The target was an anti-sigma factor antagonist from Nocardioidaceae.

Target sequence: MSLPHISRSEHGDTIVLRPVGEFDLSNLDLLRSTFLEAATPETSRIVIDLSGTTFVDSMAIGTMLGVARRANGWGGWVRLVGPRPNVRRVLHLTGLDKVFAMYDTVDQAVMHVQT

Starting antibody Fv, with the heavy and light chains each numbered sequentially: VH: QVQLQQSDAELVKPGASVKISCKASGYTFTSYKMHWVKQKPEQGLEWIGYIRTDDGRTKYNEKFKGKATLTADKSSSTAYMQLNSLTSEDSAVYFCKMSYKGYWGQGTTLTVSS VL: DIVMTQSQKFMSTSLGNRVSVTCKASQNVEKYVAWFQQKPGQSPKTLIYSASKRVSGVPDRFTGSGSGTDFTLTINNVQSEDLAEYFCQQLYGKSPTFGGGTKLEIK

The two are predicted to dock like this:
């Protein structure tokens, strides 16, 4: 098991953020700084790869909405990849499954291709 | 290498319309917004708008709403700007520009004269 | 609209000198400023983005600095090919806007 961490990569002007592990109050500064810094006028297309995320709380949800607000203001978007069943349920209960398009893979999210 | 090749200079009459093209190569066309910029001598640069080349969504400078229409063709990696109801104030050099890390087209000179 | 002001329209310098081109935003634009070089008869070329990041292939004698409202493009060891007009642009607002330009002459 690894400590909670977030990896970042680029696909064109699309930024891919992959939070791994549990995200709550104990790592709030990491989550906010990494996510909010990713959304810029020049890199406003954001993929959040949730495939390694085992838990999110209300702060993680709020951060995802904050990133989306910044990205949309610059003509971008936020797209989600591979939420596990427990995270998918949180997204459903909070209504975020109607706010964010969800994809099985990062490549599908980048190309806007759903199967 | 990244290249944005714009269509040739245009000489048109007032009231006409023109469509300027910008063909992209050397990068994934749908991964970047395409911006359009107007330059008049001694008046500097004005942002016209952008198009998201993956889904066609546009944003315009309010000054150019109704004047400019931006489109893109993914199959040919080409962005287009149509300018309507031309007047002498539309005479300028027009550039396309990709959004990230800033490559510019060579410019298209538009001259509107009677 | 956010106004970008380049207070000096013309600057003159000698080869090898350092020059600084300034740009002031009418409100906070964070670090979202780009700098362009335009030689006569040519399209602009992007030098700097995000206030201080050089585009690949731009010589390291070009540096950008600033955040908020005050931004500077510094050219160290000025070369003859640096004879051009320099523009700033903010990308923070809903409509990106450009400064009026600064023409650099070498004398």
């Amino acid at each position: 098991m690894s400590l909670p961490h977030i990896s970042r990569s680029e696909h064109g002007d699309t930024i891919v953020l992959r939070p791994v592990g549990e995200f709550d109050l104990s790592n709030l500064d990491l989550l906010r700084s990494t996510f909010l810094e990713a959304a810029t006028p020049e890199t406003s297309r954001i993929v959040i790869d949730l495939s390694g995320t085992t838990f999110v709380d209300s702060m993680a949800i709020g951060t995802m909405l904050g990133v989306a607000r910044r990205a949309n203001g610059w003509g971008g978007w936020v797209r989600l990849v591979g939420p596990r069943p427990n995270v998918r349920r949180v997204l459903h209960l909070t209504g975020l499954d109607k706010v964010f398009a969800m994809y099985d893979t990062v490549d599908q999210a980048v190309m806007h291709v759903q199967t | 290498q990244v290249q944005l090749q714009q269509s040739d200079a245009e000489l048109v009459k007032p009231g006409a319309s023109v469509k300027i093209s910008c063909k992209a190569s050397g990068y994934t066309f749908t991964s970047y917004k395409m911006h359009w910029v107007k330059q008049k001598p001694e008046q500097g640069l004005e942002w016209i708008g952008y198009i998201r080349t993956d889904d066609g969504r546009t944003k315009y400078n309010e000054k150019f709403k109704g004047k400019a229409t931006l489109t893109a063709d993914k199959s040919s990696s080409t962005a287009y700007m149509q300018l309507n109801s031309l007047t002498s104030e539309d005479s300028a050099v027009y550039f396309c520009k990709m959004s990230y890390k800033g490559y510019w087209g060579q410019g298209t000179t538009l001259t509107v004269s009677s | 609209d956010i106004v970008m002001t380049q207070s000096q329209k013309f600057m003159s310098t000698s080869l090898g000198n350092r020059v600084s081109v300034t740009c002031k935003a009418s409100q906070n634009v964070e670090k979202y400023v780009a700098w362009f070089q335009q030689k006569p008869g040519q399209s602009p070329k992007t030098l700097i983005y995000s206030a201080s990041k050089r585009v690949s292939g731009v010589p390291d004698r070009f540096t950008g600095s600033g955040s908020g409202t005050d931004f500077t493009l510094t050219i160290n060891n000025v070369q003859s090919e640096d004879l051009a007009e320099y523009f700033c642009q903010q990308l923070y607002g809903k409509s990106p806007t450009f400064g009026g330009g600064t023409k650099l002459e070498i004398k």

All structures and binding effects described here were predicted by computation rather than measured in a laboratory.

## Trial 1: light Glu30

The first substitution put isoleucine in place of light Glu30, a CDR-L1 residue that formed a salt bridge with Arg70 on a target helix. The binder bearing it was predicted to engage the target far less tightly than the baseline, the best design so far. It could not be placed on the target reliably. A hydrocarbon side chain offers arginine neither charge nor hydrogen bonds, which probably contributed to the loss.

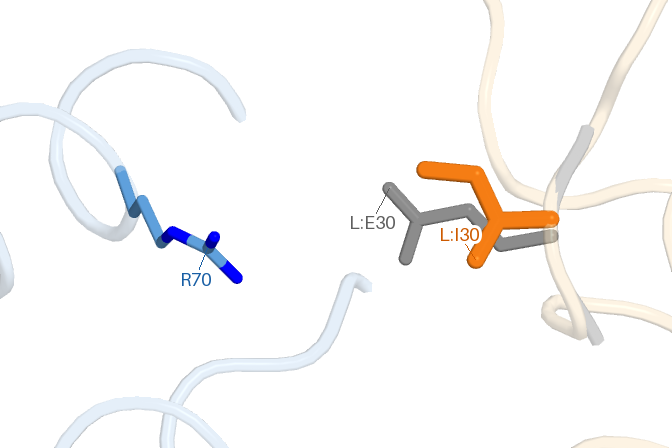
Isoleucine in place of light Glu30 near target Arg70, with the old side chain gray, the new one orange and target residues blue. The close-ups each come from a single predicted structure, whose polar contacts are dashed; the description keeps to bonds found in a majority of the models.

## Trial 2: heavy Tyr100

Glycine went in place of heavy Tyr100 in CDR-H3, whose ring rested against the target's loop residues Glu42 and Thr43. The computed outcome was no real change in binding, and the baseline stayed. Glycine only grazed target Asp13 and Glu42. Since an entire ring could go at little cost, its packing apparently contributed little here.

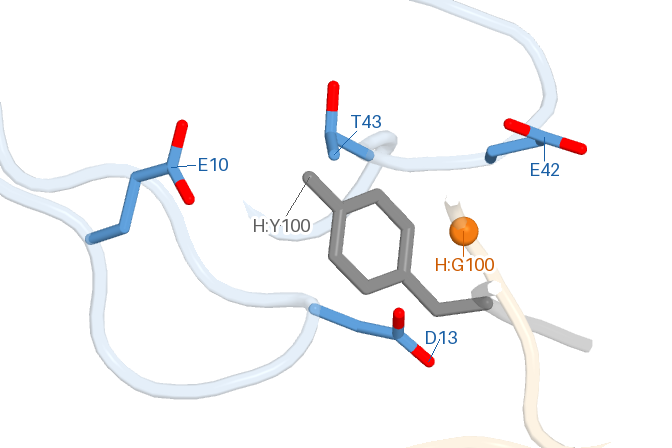
Glycine in place of heavy Tyr100, with target Glu10, Asp13, Glu42 and Thr43.

## Trial 3: light Glu30

Glutamine was tried in place of light Glu30, the salt-bridge partner of target Arg70. This sequence bound more loosely in the model and was set aside. Glutamine made no lasting target contact, and heavy Arg52 came near the like-charged target Arg79. Glutamine keeps glutamate's shape without its charge, so charge seemed to be what mattered, although the penalty was milder than with isoleucine.

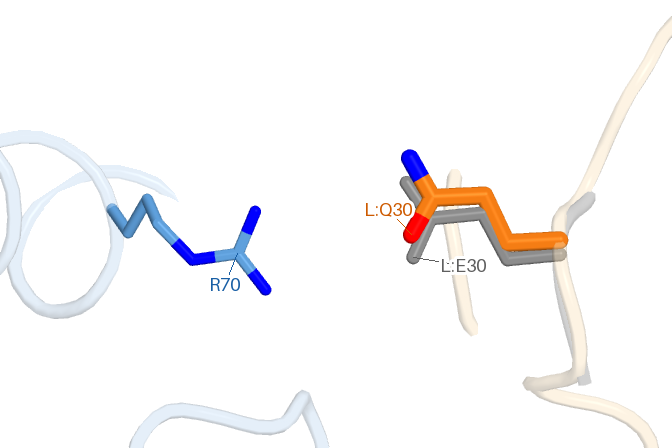
Glutamine in place of light Glu30, with target Arg70.

## Trial 4: light Tyr92

This trial put isoleucine in place of light Tyr92 in CDR-L3, which lay against the target's helical Trp74 and hydrogen-bonded to it through its own backbone. The variant was predicted to engage the target much less tightly than the baseline, and its position on the target was uncertain. Isoleucine branches right beside the backbone, so it may have crowded the site or disturbed that hydrogen bond. The result did not establish that the ring itself was needed.

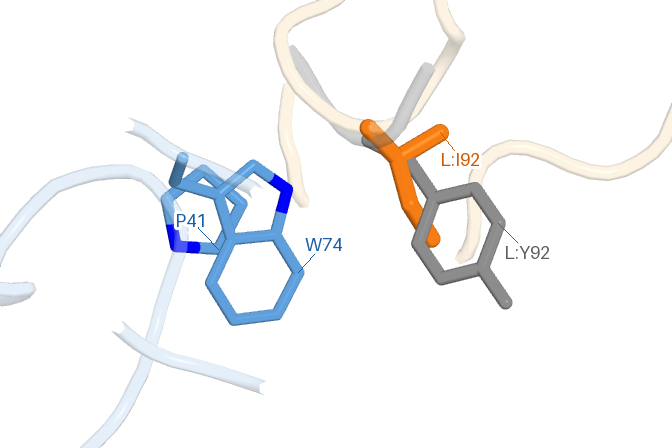
Isoleucine in place of light Tyr92, with target Pro41 and Trp74.

## Trial 5: heavy Tyr32

Isoleucine went in place of heavy Tyr32, a CDR-H1 residue covering the target's loop at Gly12 and Asp13. The predicted outcome was a loss of binding, so it was not kept. Isoleucine merely brushed target Asp13 and Arg45. Elsewhere, heavy Tyr100 gained a hydrogen bond to target Glu10, but light Tyr92 lost its packing against target Trp74, and heavy Arg52 approached target Arg79. A short, branched side chain probably could not cover the loop.

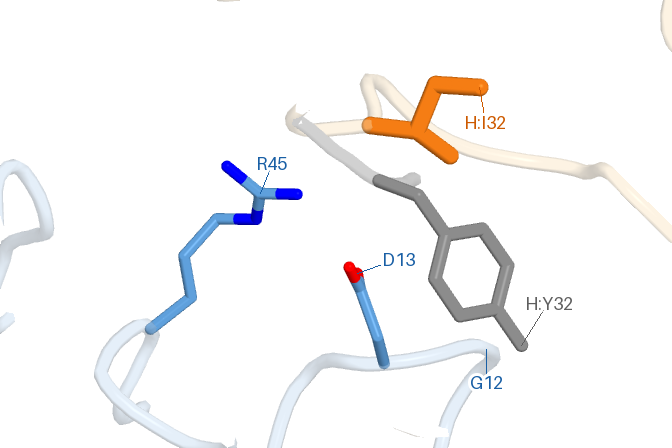
Isoleucine in place of heavy Tyr32, with target Gly12, Asp13 and Arg45.

## Trial 6: heavy Tyr32

Next came glutamate in place of heavy Tyr32, the ring lying over target Gly12 and Asp13. The sequence containing it was computed to bind more loosely and was dropped. Glutamate kept that packing and hydrogen-bonded to the backbone of Asp13, while heavy Tyr100 again bonded to target Glu10. However, the new carboxylate sat close to that of Asp13, and repulsion likely outweighed the added bonds.

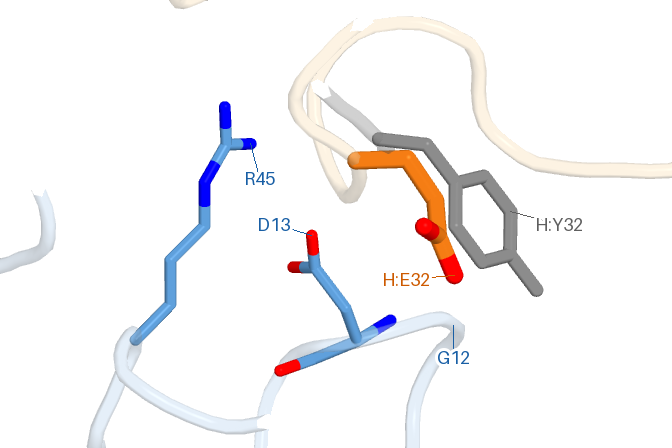
Glutamate in place of heavy Tyr32, with target Gly12, Asp13 and Arg45.

## Trial 7: heavy Tyr32

Glutamine was put in place of heavy Tyr32, again opposite target Gly12 and Asp13. This binder was modelled as engaging the target about as tightly as the baseline, which stayed. Glutamine preserved the packing against both residues. Heavy Lys33 gained a hydrogen bond to target Ser44, and heavy Tyr100 bonded to and leaned on target Glu10. The comparison with glutamate suggested that covering the loop without a negative charge was enough.

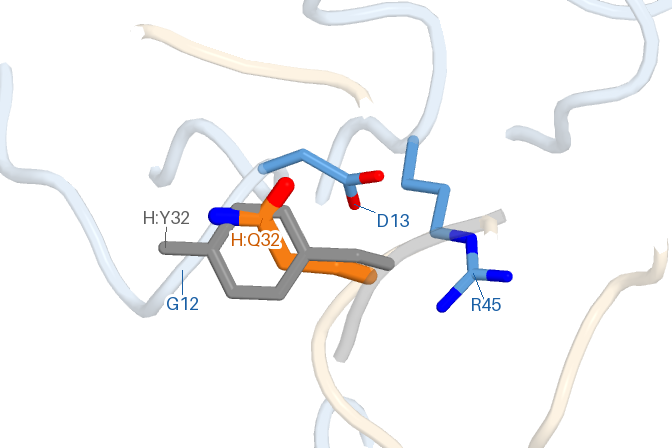
Glutamine in place of heavy Tyr32, with target Gly12, Asp13 and Arg45.

## Trial 8: heavy Asp54

Tryptophan went in place of heavy Asp54 in CDR-H2, which lightly contacted Arg45 on a target strand. The predicted outcome was a large loss of binding, and the variant was discarded. No dependable arrangement of the complex emerged. The faint original contact did not account for so large an effect, though added bulk or the loss of an acid near arginine could have contributed.

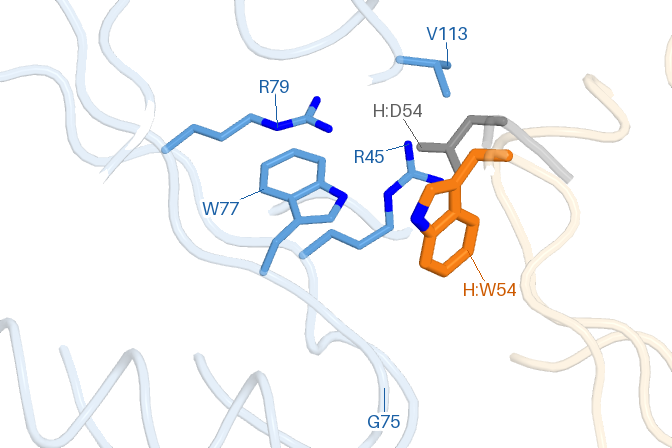
Tryptophan in place of heavy Asp54, with target Arg45, Gly75, Trp77, Arg79 and Val113.

## Trial 9: light Tyr32

Valine was tried in place of light Tyr32. This CDR-L1 tyrosine nestled against the target's Thr40, Pro41 and Trp74 and hydrogen-bonded to its Arg70. The sequence was predicted to bind far more loosely and was not retained. Its binding geometry was unresolved. Valine has neither a broad ring nor a hydroxyl, so it presumably could not span the target's loop and helix as tyrosine had.

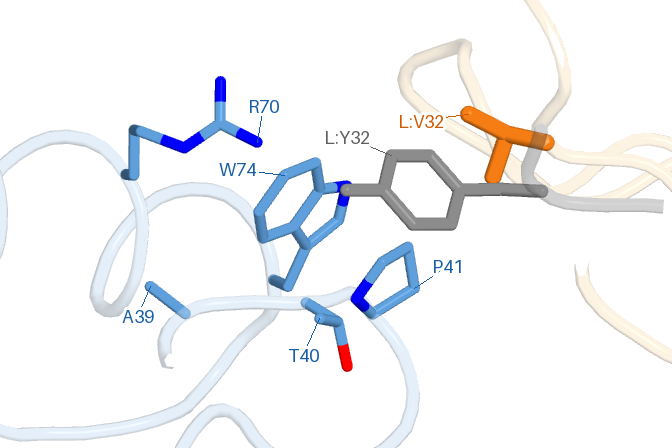
Valine in place of light Tyr32, laid onto the baseline's pose, with target Thr40, Pro41, Arg70 and Trp74.

## Trial 10: heavy Tyr100

Lysine went in place of heavy Tyr100, which rested on target Glu42 and Thr43. The binder was expected to engage the target about as tightly as the baseline and did not replace it. Lysine formed a salt bridge with target Glu10, hydrogen-bonded to the backbone of Gly12 and lay against Thr43, while its own backbone bonded to Glu42. Heavy Asp54 also met target Val113. Exposed polar contacts must compete with water, which may explain why they added nothing at this tolerant position.

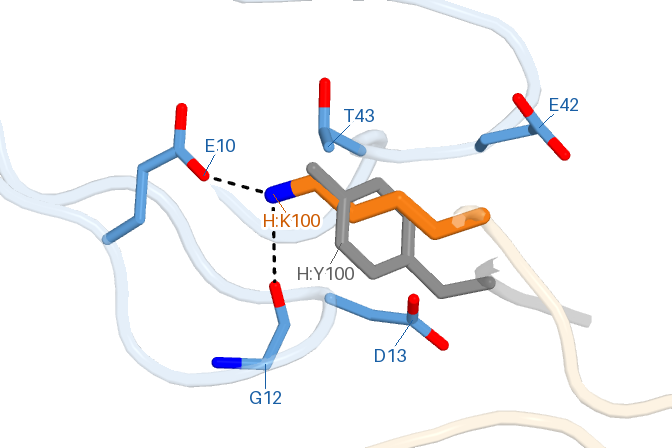
Lysine in place of heavy Tyr100, with target Glu10, Gly12, Glu42 and Thr43.

## Trial 11: heavy Tyr32

Leucine was put in place of heavy Tyr32, over target Gly12 and Asp13. The computed outcome was a loss of binding, leaving the baseline unchanged. Leucine held on to Asp13 but not Gly12, and light Tyr92 again lost its packing against target Trp74. As with isoleucine, a branched hydrocarbon seemed a poor fit for this polar loop.

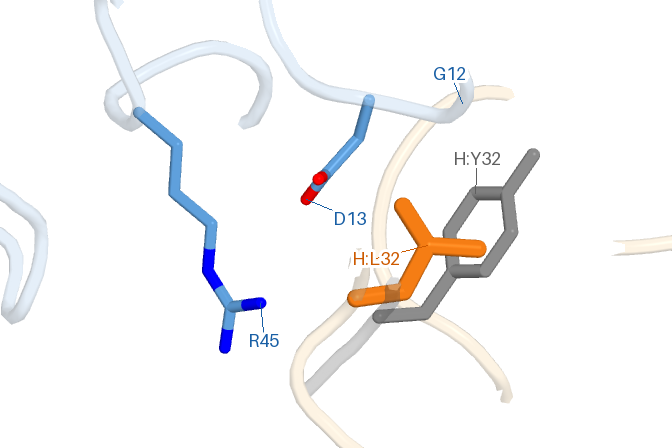
Leucine in place of heavy Tyr32, with target Gly12, Asp13 and Arg45.

## Trial 12: light Val55

Alanine went in place of light Val55, a CDR-L2 residue with no persistent target contact. The sequence was predicted to bind more tightly and became the baseline. Alanine made no lasting contact either, but heavy Lys97 gained a salt bridge with target Glu42, and heavy Tyr100 bonded to and rested against target Glu10. The effect was probably indirect, with the smaller side chain perhaps letting CDR-H3 settle differently. The Glu10 contacts had appeared before without benefit, making the salt bridge the likelier contributor.

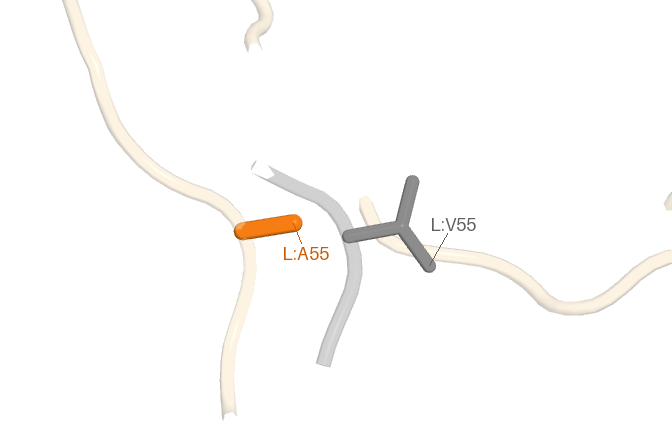
Alanine in place of light Val55, with no target residue near enough to be drawn.

## Trial 13: heavy Asp55

Asparagine was tried in place of heavy Asp55 in CDR-H2, which had no regular contact with the target. This binder was predicted to engage the target more tightly than the baseline and replaced it, carrying light Ala55 forward. Asparagine only skimmed target Arg45. Heavy Arg52 now lay against Arg45 and hydrogen-bonded to target Ser44, and heavy Tyr100 bonded to target Arg8, while heavy Ser31 lost its backbone bond to Arg45. Removing a nearby negative charge may have freed Arg52 to reposition.

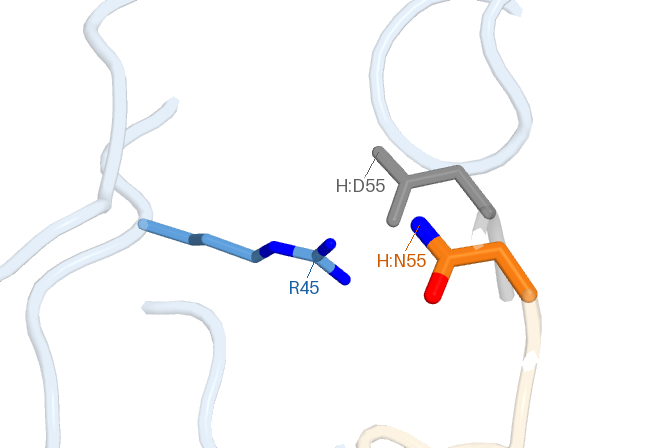
Asparagine in place of heavy Asp55, with target Arg45.

## Trial 14: heavy Lys33

Leucine went in place of heavy Lys33 in CDR-H1, whose backbone now hydrogen-bonded to target Asp13. The modelled outcome was a large loss of binding, so lysine stayed. The variant had no well-defined position on the target. Leucine could in principle make the same backbone bond, so that contact did not explain the result. Losing a positive charge near target Asp13 and Glu42 was one possible cause.

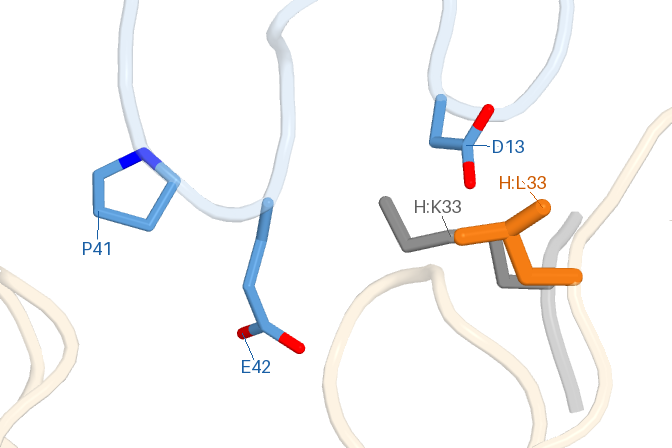
Leucine in place of heavy Lys33, laid onto the baseline's pose, with target Asp13, Pro41 and Glu42.

## Trial 15: light Tyr92

Glycine was put in place of light Tyr92, which met target Trp74 through packing and a backbone hydrogen bond. The sequence bound with essentially unchanged tightness in the prediction and was not adopted. Glycine just grazed target Pro41 and Trp74, and light Lys31 lost a salt bridge with target Glu37. The ring therefore looked dispensable in this baseline, suggesting that isoleucine had earlier been harmful because of its own shape.

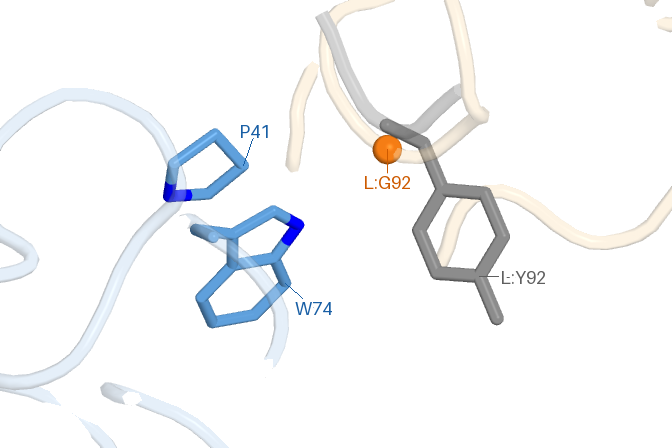
Glycine in place of light Tyr92, with target Pro41 and Trp74.

## Trial 16: heavy Tyr32

Isoleucine in place of heavy Tyr32, which still covered target Gly12 and Asp13, was retested on the updated baseline. The binder was again predicted to engage the target less tightly and was dropped. Isoleucine scarcely reached Asp13. Heavy Tyr27 took up contact with Gly12, and heavy Arg52 formed a salt bridge with Asp13 but lost its bond to target Ser44. Heavy Tyr100 lost its backbone bond to target Glu42, and light Tyr92 its packing against target Trp74. The rearrangement apparently could not make up for the poor fit.

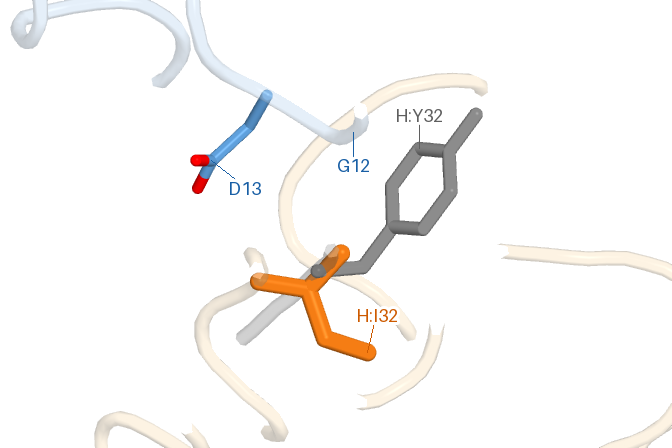
Isoleucine in place of heavy Tyr32, with target Gly12 and Asp13.

## Trial 17: heavy Lys33

Asparagine went in place of heavy Lys33, whose backbone bonded to target Asp13. The predicted outcome was a large loss of binding, and the baseline stood. Here too the complex could not be modelled with confidence. Since neither a polar nor a hydrophobic neutral residue served, lysine's charge or reach probably mattered.

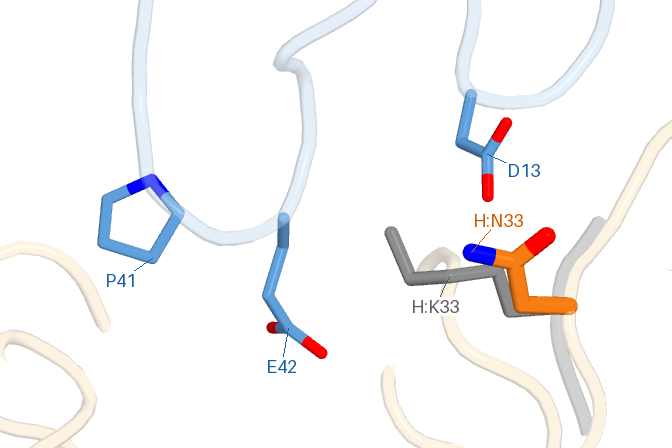
Asparagine in place of heavy Lys33, laid onto the baseline's pose, with target Asp13, Pro41 and Glu42.

## Trial 18: heavy Lys101

Arginine was tried in place of heavy Lys101 in CDR-H3, which formed a salt bridge with target Glu10. The sequence was computed to bind about as tightly as before, so lysine remained. Arginine made only glancing contact with Glu10. Either the salt bridge contributed little, or a positive charge nearby was sufficient.

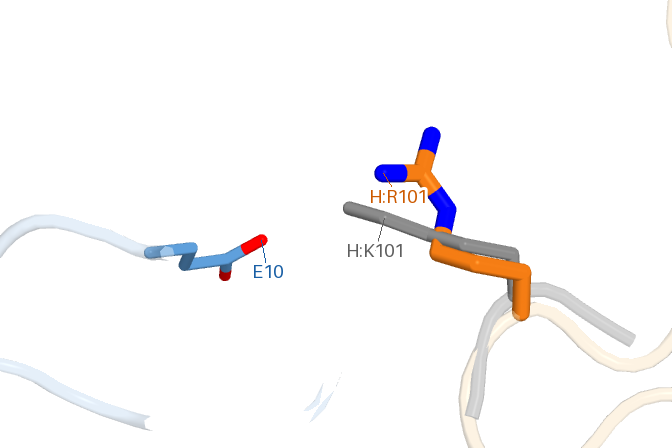
Arginine in place of heavy Lys101, with target Glu10.

## The resulting design

The best design came from trial 13 and carried alanine in place of light Val55 and asparagine in place of heavy Asp55. It was predicted to bind far more tightly than the starting antibody, with a confidently modelled interface.

Final sequence: VH: QVQLQQSDAELVKPGASVKISCKASGYTFTSYKMHWVKQKPEQGLEWIGYIRTDNGRTKYNEKFKGKATLTADKSSSTAYMQLNSLTSEDSAVYFCKMSYKGYWGQGTTLTVSS VL: DIVMTQSQKFMSTSLGNRVSVTCKASQNVEKYVAWFQQKPGQSPKTLIYSASKRASGVPDRFTGSGSGTDFTLTINNVQSEDLAEYFCQQLYGKSPTFGGGTKLEIK

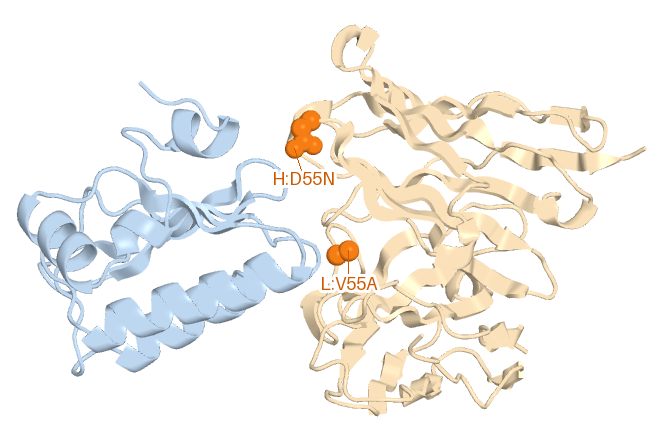
The whole final complex, with the target pale blue, the binder pale orange and the side chains that differ from the start as orange spheres.

## What the target wanted

On the light chain, the predictions favored an acid at position 30, facing target Arg70, and tyrosine at position 32, spanning target Thr40, Pro41, Arg70 and Trp74. On the heavy chain, they favored lysine at position 33 and a side chain at position 32 that covered target Gly12 and Asp13 without negative charge, either tyrosine or glutamine. Aspartate was preferred to tryptophan at heavy position 54, and in the final model it formed a salt bridge with target Arg45.

Both predicted gains came from residues at the margins: a small alanine at light position 55 and a neutral asparagine at heavy position 55. They seemed to act through other residues, bringing heavy Lys97 to target Glu42 and heavy Arg52 to target Ser44 and Arg45. Heavy Tyr100 and light Tyr92 looked prominent, yet each tolerated glycine in the baseline where it was tested.

The predictions argued against neutral replacements for light Glu30 or heavy Lys33, an acid at heavy position 32, and branched hydrocarbons at heavy position 32 or light positions 32 and 92. Overall, they favored matched charges and close-fitting polar or aromatic side chains over added hydrophobic ones.